# Fitting a minibinder to an HTH hxlR-type protein

How can a binder cover greasy side chains that sit among arginines and other charged groups? Burying nonpolar surface is favorable, but burying an unpaired charge is costly. Our target, an HTH hxlR-type domain-containing protein from Pseudomonadota, poses this problem.

Target: MSLNGLRSLTCAVAKTVSTIGDPWTLMILKELFLKNRRFDEIQAMTGMSPHLLSVRMRKLEQADIVRRQAYLERPKRYEYRLTEKGISLWPVIITLKEWGERWHEWPSGVPLKLRHASCGHEMQLELSCSRCGDGVGPRDVTLEMSSDMTAERRLMAGAQV

Starting binder: RIRIEGFEIFDFDNGSWVLAFRNRAYYIPAEDEDNGIELPTYYDSDDEDILIATMPDGRTARLYYDSDDDLILDFDGIEYS

This is the structural model for those sequences.
């Protein structure tokens, strides 16, 4: 199943992956959160060929995750800025970072620390319930699929093999 | 000599485009965007403020800054900006 086929599923994760679910797009987003906003800065840090970077940046623009903004008019020079939609991907990128730091060895210490600006402590993201504030993990939730998602999954299971 | 220090994208009507970046040019086909190619480039012999790119079909395109400092791609009689 192609990335384009994922876009057609009744599945929010599939729609997200169809947009940002390749290694290069995730690395571009990481650079944008590190404040590398110019094409040449992102290209240097990711090592992407310029044409592939332009393709991925256009895809992100079309998805309203980034926008181009002129920072110099003569000659005209552009940078990329995360939109509000793009900024909302911050927890995804930080969760990827924290997972990689936990499950990989770092002999010289972790490469990037988050420090909470107001309390001054080194921090990590934690998940809590939006209704009651309790910390939550996968054993603390029950899943309720829509009828459309359930029907689609039944059809797909019948089509296997 | 011309210096293209930023990047510019020039869209064609068929959905393909050219990327100009650091005095290099790349062609991105509409049907197969991951198979873009770098175009051969050289300075115009009469005017080093013009960069010539050789398109995939062998025709040439001209890259230059206009009087407003906008980068222009001139290809097949059409100016793109």
């Amino acid at each position: 199943m192609s990335l384009n086929g994922l876009r057609s599923l009744t599945c929010a994760v599939a729609k997200t992956v169809s947009t940002i679910g390749d290694p290069w797009t995730l690395m571009i987003l990481k650079e944008l959160f590190l404040k590398n906003r110019r094409f040449d800065e992102i290209q240097a840090m990711t090592g992407m060929s310029p044409h592939l970077l332009s393709v991925r940046m256009r895809k992100l623009e079309q998805a309203d995750i980034v926008r181009r903004q002129a920072y110099l008019e003569r000659p005209k020079r552009y940078e990329y800025r995360l939109t509000e939609k793009g900024i909302s991907l911050w927890p995804v990128i930080i969760t990827l970072k924290e997972w990689g730091e936990r499950w990989h060895e770092w002999p010289s210490g972790v490469p990037l620390k988050l420090r909470h600006a107001s309390c001054g402590h080194e921090m990590q993201l934690e998940l809590s319930c939006s209704r009651c504030g309790d910390g939550v993990g996968p054993r603390d939730v029950t899943l309720e699929m829509s009828s459309d998602m359930t029907a689609e999954r039944r059809l797909m299971a019948g089509a296997q093999v | 000599r011309i210096r293209i220090e930023g990047f510019e994208i020039f869209d064609f009507d068929n959905g393909s485009w050219v990327l100009a970046f650091r005095n290099r040019a790349y062609y991105i086909p509409a049907e197969d965007e991951d198979n873009g190619i770098e175009l051969p480039t050289y300075y115009d012999s009469d005017d080093e403020d013009i960069l010539i790119a050789t398109m995939p079909d062998g025709r040439t395109a001209r890259l230059y800054y206009d009087s407003d400092d906008d980068l222009i791609l001139d290809f097949d009689g059409i100016e793109y900006s």

All structures are computed, and each change in binding is a prediction model's judgment of the interface rather than a measurement.

At the start, binder strand residues W17, L19, F21, Y26 and I28 cover the target's helices around F39, P50, H51 and V55. Binder D11, R22 and D34 form salt bridges with target R58, D40 and R56, respectively. Each step mutates the running best binder, initially this design, and is compared with it.

## Step 1: G to H at position 36

What happens when a loop glycine gains a ring?

Result: Predicted binding is greatly reduced, and the mutation is dropped. Binder G36 only grazes target H51, and the variant cannot be placed reliably. The loop may need glycine's small size or backbone flexibility.

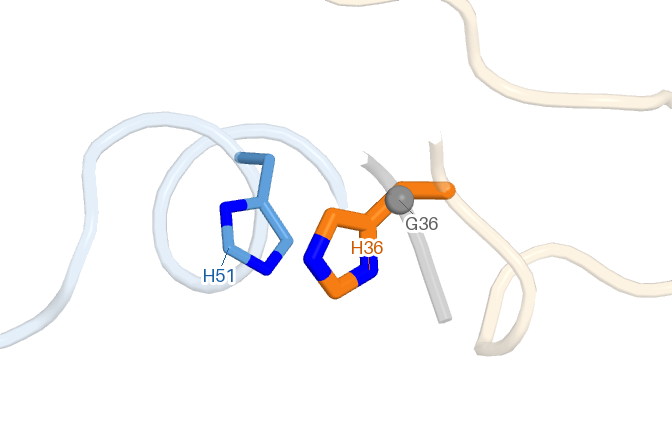
G to H at position 36 near target H51, with the old residue gray, the new one orange and the target blue. Dashes in these pictures mark polar contacts in a single prediction; the text goes by what most predictions agree on, which may be fewer bonds.

## Step 2: F to P at position 7, E to Y at position 8, E to D at position 31

How do two loop mutations combine with a strand tyrosine?

Result: Predicted binding is improved, making this the running best. Binder P7 keeps target F39 but gives up phenylalanine's packing against R68, Y78 and Y80, while binder L19 loses F39. Where E8 skimmed target K76 and Y78, Y8 hydrogen-bonds to the K76 backbone. Position 31 makes no lasting contact either way. The new bond may outweigh the lost packing, but no mutation is isolated.

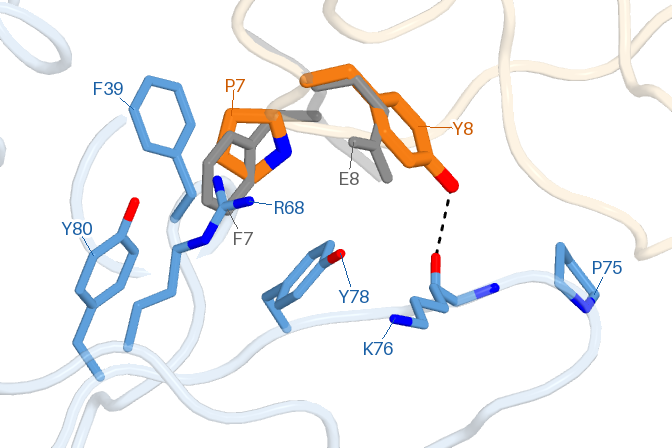
F to P at position 7 and E to Y at position 8, with target F39, R68, K76 and Y78.

## Step 3: P to L at position 7, G to A at position 36

What do leucine and alanine bring to these loops?

Result: This is a far poorer predicted binder and is discarded. Binder P7 rested against target F39, and G36 lay beside H51; now no dependable complex emerges. This fits a need for glycine, though leucine may contribute.

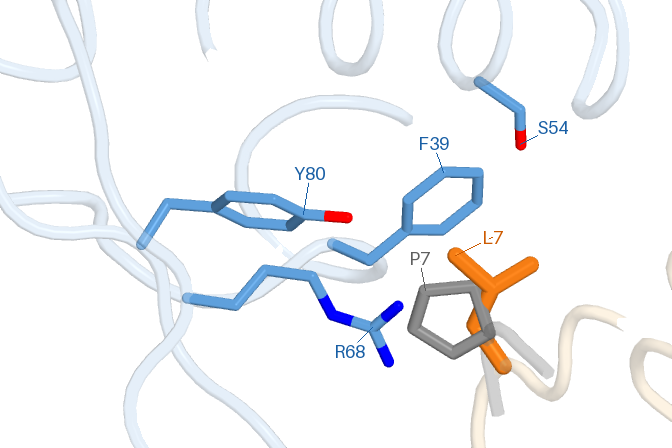
P to L at position 7, with target F39, S54, R68 and Y80.

## Step 4: D to L at position 69

What follows when a strand acid becomes nonpolar?

Result: The mutation is predicted to boost binding and joins the running best. Binder D69 packed against target R74 and formed a salt bridge with it. L69 loses the bridge but lies against both R74 and P75. Arginine's carbon chain and proline's ring offer nonpolar surface, and covering it may be worth more than the charge pair.

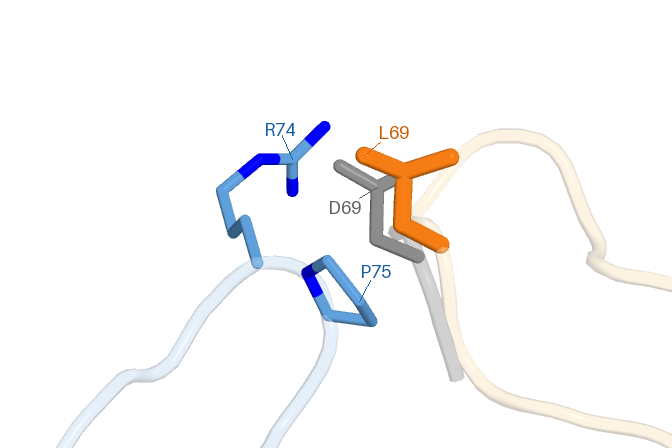
D to L at position 69, with target R74 and P75.

## Step 5: G to R at position 36, L to K at position 69

How do two added positive charges fare?

Result: A much weaker binder is expected, so neither is kept. The binder's G36 backbone hydrogen-bonded to target H51, and L69 covered R74 and P75; the variant has no trustworthy placement. Losing glycine could suffice, and lysine may also repel R74.

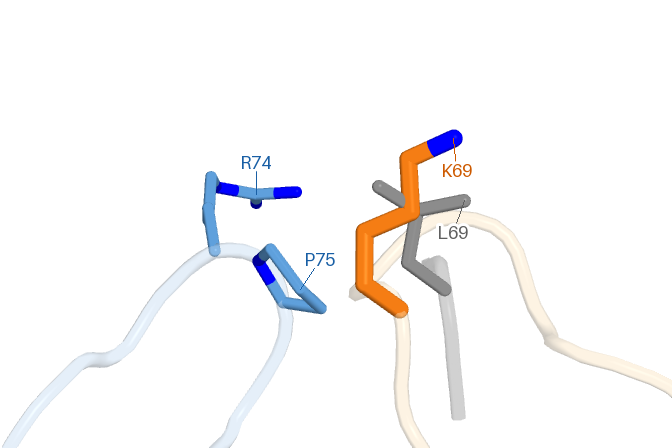
L to K at position 69, with target R74 and P75.

## Step 6: D to H at position 11, D to N at position 34

What if a strand acid and a loop acid lose their negative charges?

Result: Predicted binding is reduced, and both aspartates stay. Binder H11 packs against target R58, while N34 keeps L52 and hydrogen-bonds to R56. Both salt bridges are gone, suggesting that at least one matters. Binder W17 also loses target S54.

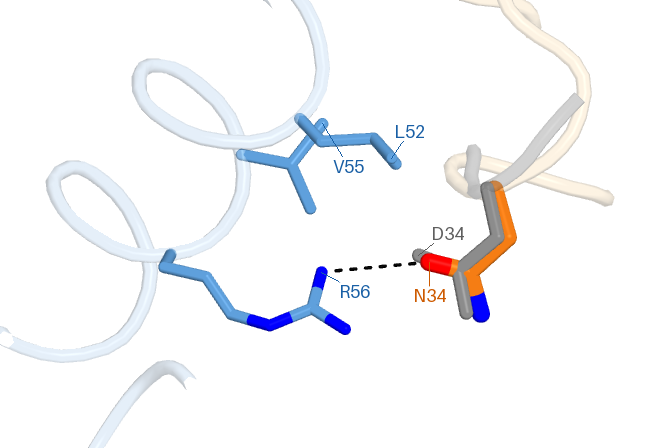
D to N at position 34, with target L52, V55 and R56.

## Step 7: F to M at position 21, D to I at position 34

What comes of a flexible strand side chain and a greasier loop?

Result: The pair is predicted to diminish binding sharply and is dropped. Binder F21 covered target F39, D40 and P50, while D34 paired with R56. Losing the ring, the charge or both could be responsible, but the new complex is too uncertain to tell.

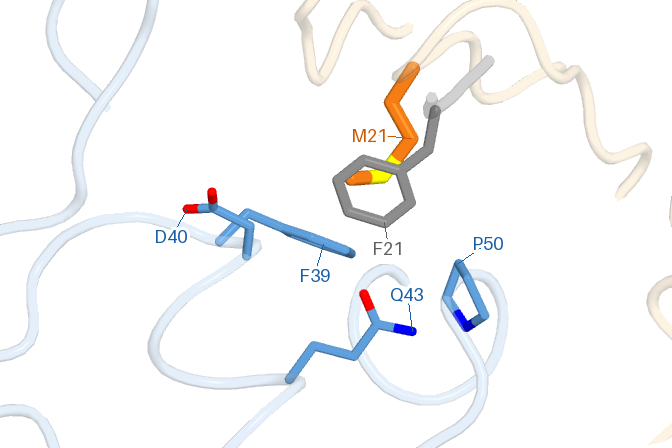
F to M at position 21, with target F39, D40 and P50.

## Step 8: L to A at position 19, F to L at position 21

How does the interface respond when two strand neighbors shrink?

Result: Predicted binding falls steeply, and the running best stands. Binder L19 lay against target P50 and S54, whereas A19 hardly reaches S54. L21 keeps target F39 and P50 but loses D40. Binder I28 loses target H51, although R22 gains a hydrogen bond to Q43. The smaller pair probably leaves the interface underfilled.

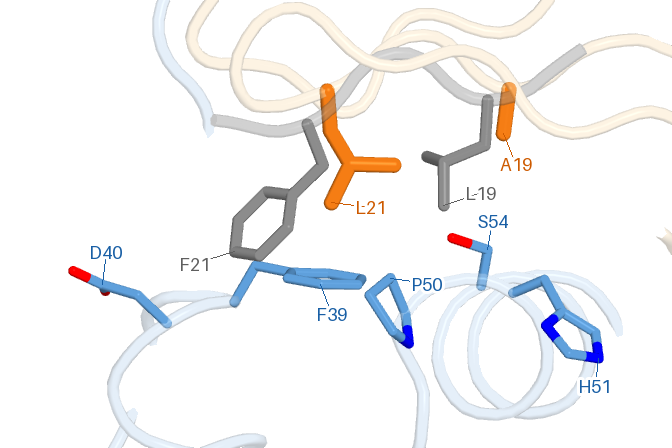
L to A at position 19 and F to L at position 21, with target F39, D40, P50 and S54.

## Step 9: I to P at position 2

Does proline in the binder's opening loop matter?

Result: Predicted binding is essentially unchanged, and I2 stays. Neither residue touches the target consistently, which probably explains the indifference.

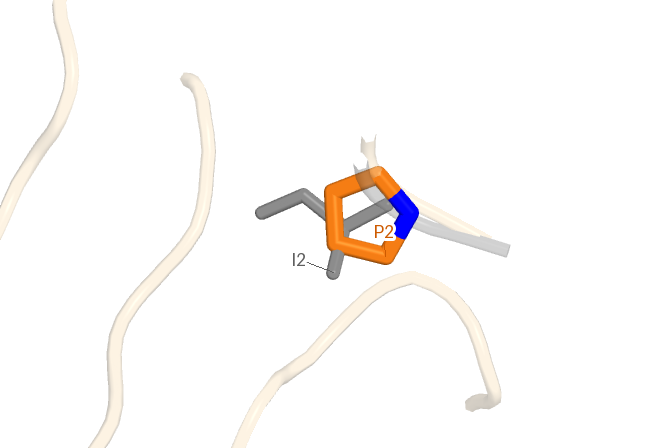
I to P at position 2, with no target residue nearby.

## Step 10: P to R at position 7, D to S at position 68

What happens when one loop gains a base and another loses an acid?

Result: The variant is a poorer predicted binder and is set aside. Binder R7 keeps target F39, hydrogen-bonds to S54 and Y80, and forms a salt bridge with E61. Binder S68 retains the backbone bond to target R74 and S67 adds another, while I28 loses target V55. These contacts do not readily explain the decline: extra polar bonds guarantee nothing.

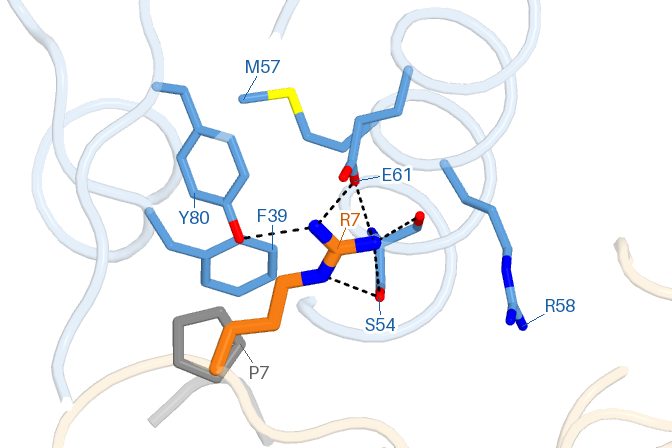
P to R at position 7, with target F39, S54, E61 and Y80.

## Step 11: Y to D at position 8, R to E at position 22, Y to F at position 65

What is the effect of replacing two strand tyrosines and reversing a loop charge?

Result: Predicted binding is reduced, and none is kept. Binder D8 loses tyrosine's hold on target K76 and Y78, and F65 loses P75. Binder E22 puts a like charge beside target D40, where R22 made a salt bridge. Binder E5 gains a bridge to target R77, but W17 loses target S54 and D68 its bond to R74. Several losses may share the blame.

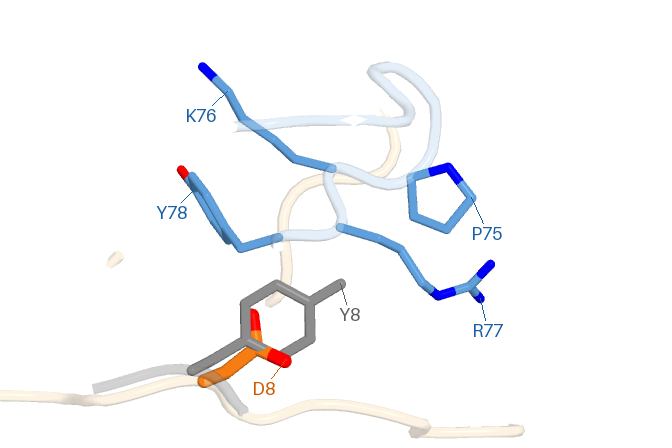
Y to D at position 8, with target P75, K76, R77 and Y78.

## Step 12: D to N at position 11, L to Q at position 69

How do neutral amides serve at these strand positions?

Result: This is expected to be a weaker binder and is not retained. Binder N11 hydrogen-bonds to target R58 in place of the salt bridge. Q69 still meets target R74 and P75, but is more polar than leucine. Either difference could account for the loss.

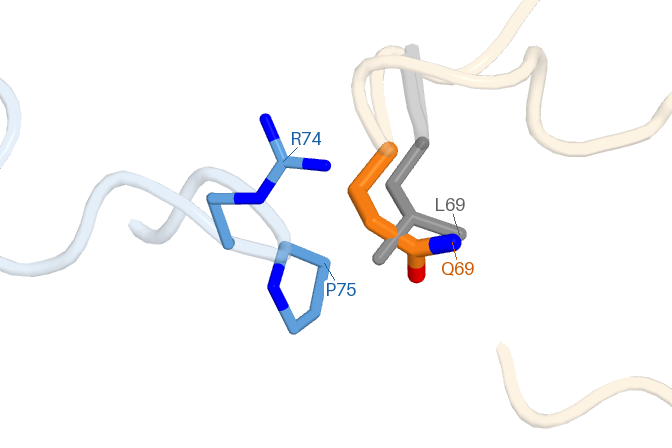
L to Q at position 69, with target R74 and P75.

## Step 13: L to E at position 19

What does a charge do in the binder's second strand?

Result: Predicted binding is greatly reduced, so leucine stays. Binder L19 sat against target P50 and S54, and glutamate yields no reliable arrangement. Burying an unpaired charge is a plausible cause.

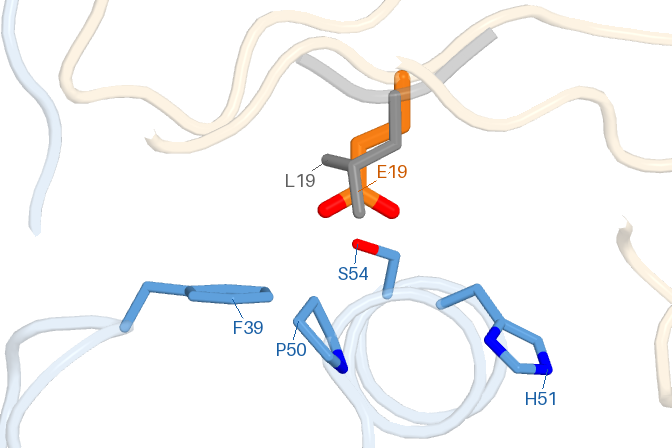
L to E at position 19, with target F39, P50, H51 and S54.

## Step 14: D to N at position 32

Does neutralizing this loop acid make a difference?

Result: Predicted binding is about the same, and D32 remains. Neither residue engages the target steadily. Binder W17 loses target S54, apparently at little cost.

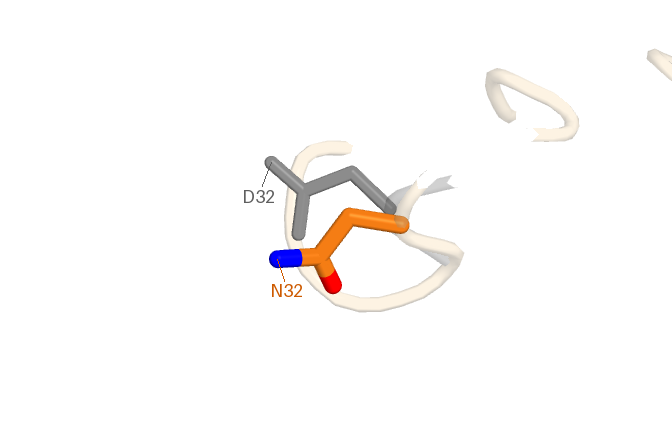
D to N at position 32, with no target residue nearby.

## Step 15: L to I at position 19

What if this strand side chain keeps its size but moves its branch?

Result: The mutation is predicted to diminish binding and is dropped. Binder I19 keeps target S54 but loses leucine's contact with P50, suggesting that shape matters here as well as greasiness.

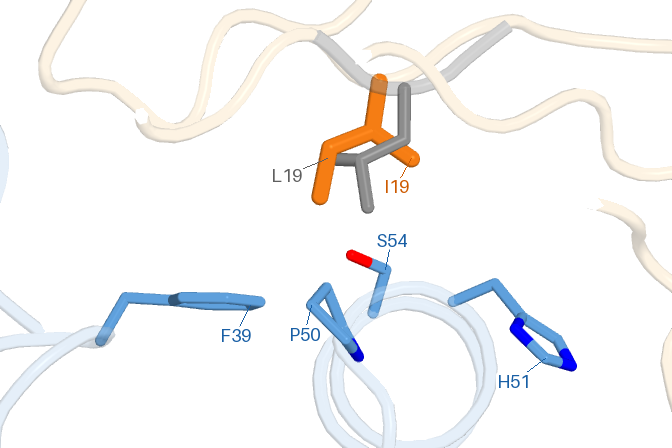
L to I at position 19, with target F39, P50, H51 and S54.

## Step 16: S to D at position 16, D to N at position 66

What follows when one strand gains an acid and another loses one?

Result: This is a better predicted binder and becomes the running best. Neither position has a persistent target contact before or after. Binder E33 gains a backbone hydrogen bond to target H51, so the effect may be indirect, but its cause is unclear.

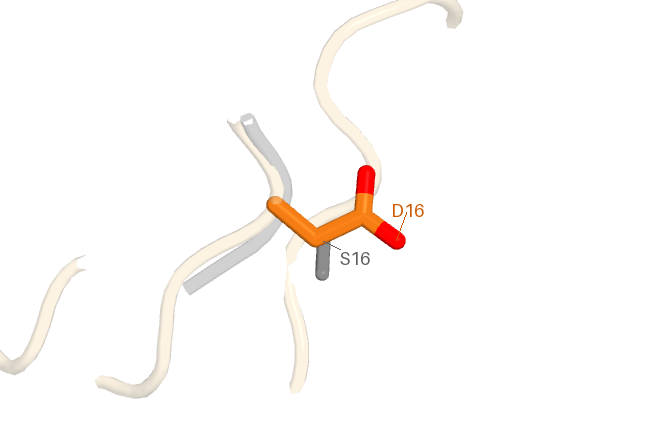
S to D at position 16, with no target residue nearby.

## Step 17: E to D at position 79

Does shortening this strand acid matter?

Result: Predicted binding holds roughly level, and E79 stays. The charge is preserved, and neither side chain settles against the target.

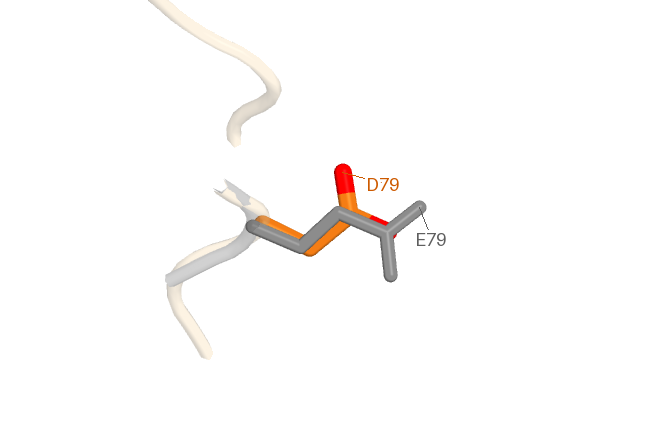
E to D at position 79, with no target residue nearby.

## What this target wants

The overall best design comes from step 16 and is a far better predicted binder than the start. It carries the mutations of steps 2, 4 and 16: P7, Y8, D16, D31, N66 and L69.

Final binder: RIRIEGPYIFDFDNGDWVLAFRNRAYYIPADDEDNGIELPTYYDSDDEDILIATMPDGRTARLYYNSDLDLILDFDGIEYS

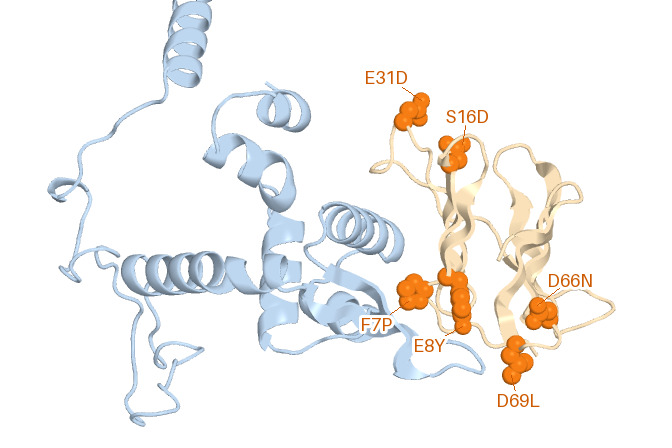
The final complex, with the target pale blue, the binder pale orange and side chains that differ from the start as orange spheres.

The predictions favor a closely fitted nonpolar center over the target's helices: leucine at binder position 19 against target P50 and S54, with F21, W17, Y26 and I28 around it. They favor glycine at position 36, whose backbone bonds to target H51.

Around that center, they favor binder acids at 11 and 34 facing target R58 and R56, and arginine at 22 facing target D40, though these were only changed alongside other mutations. Along the target's R74 to Y78 stretch, they favor binder L69 over aspartate, and probably tyrosines at 8 and 65.

The predictions argue against replacing the binder's G36, reshaping or charging L19, shrinking L19 and F21 together, and giving up the charge pairs around the center.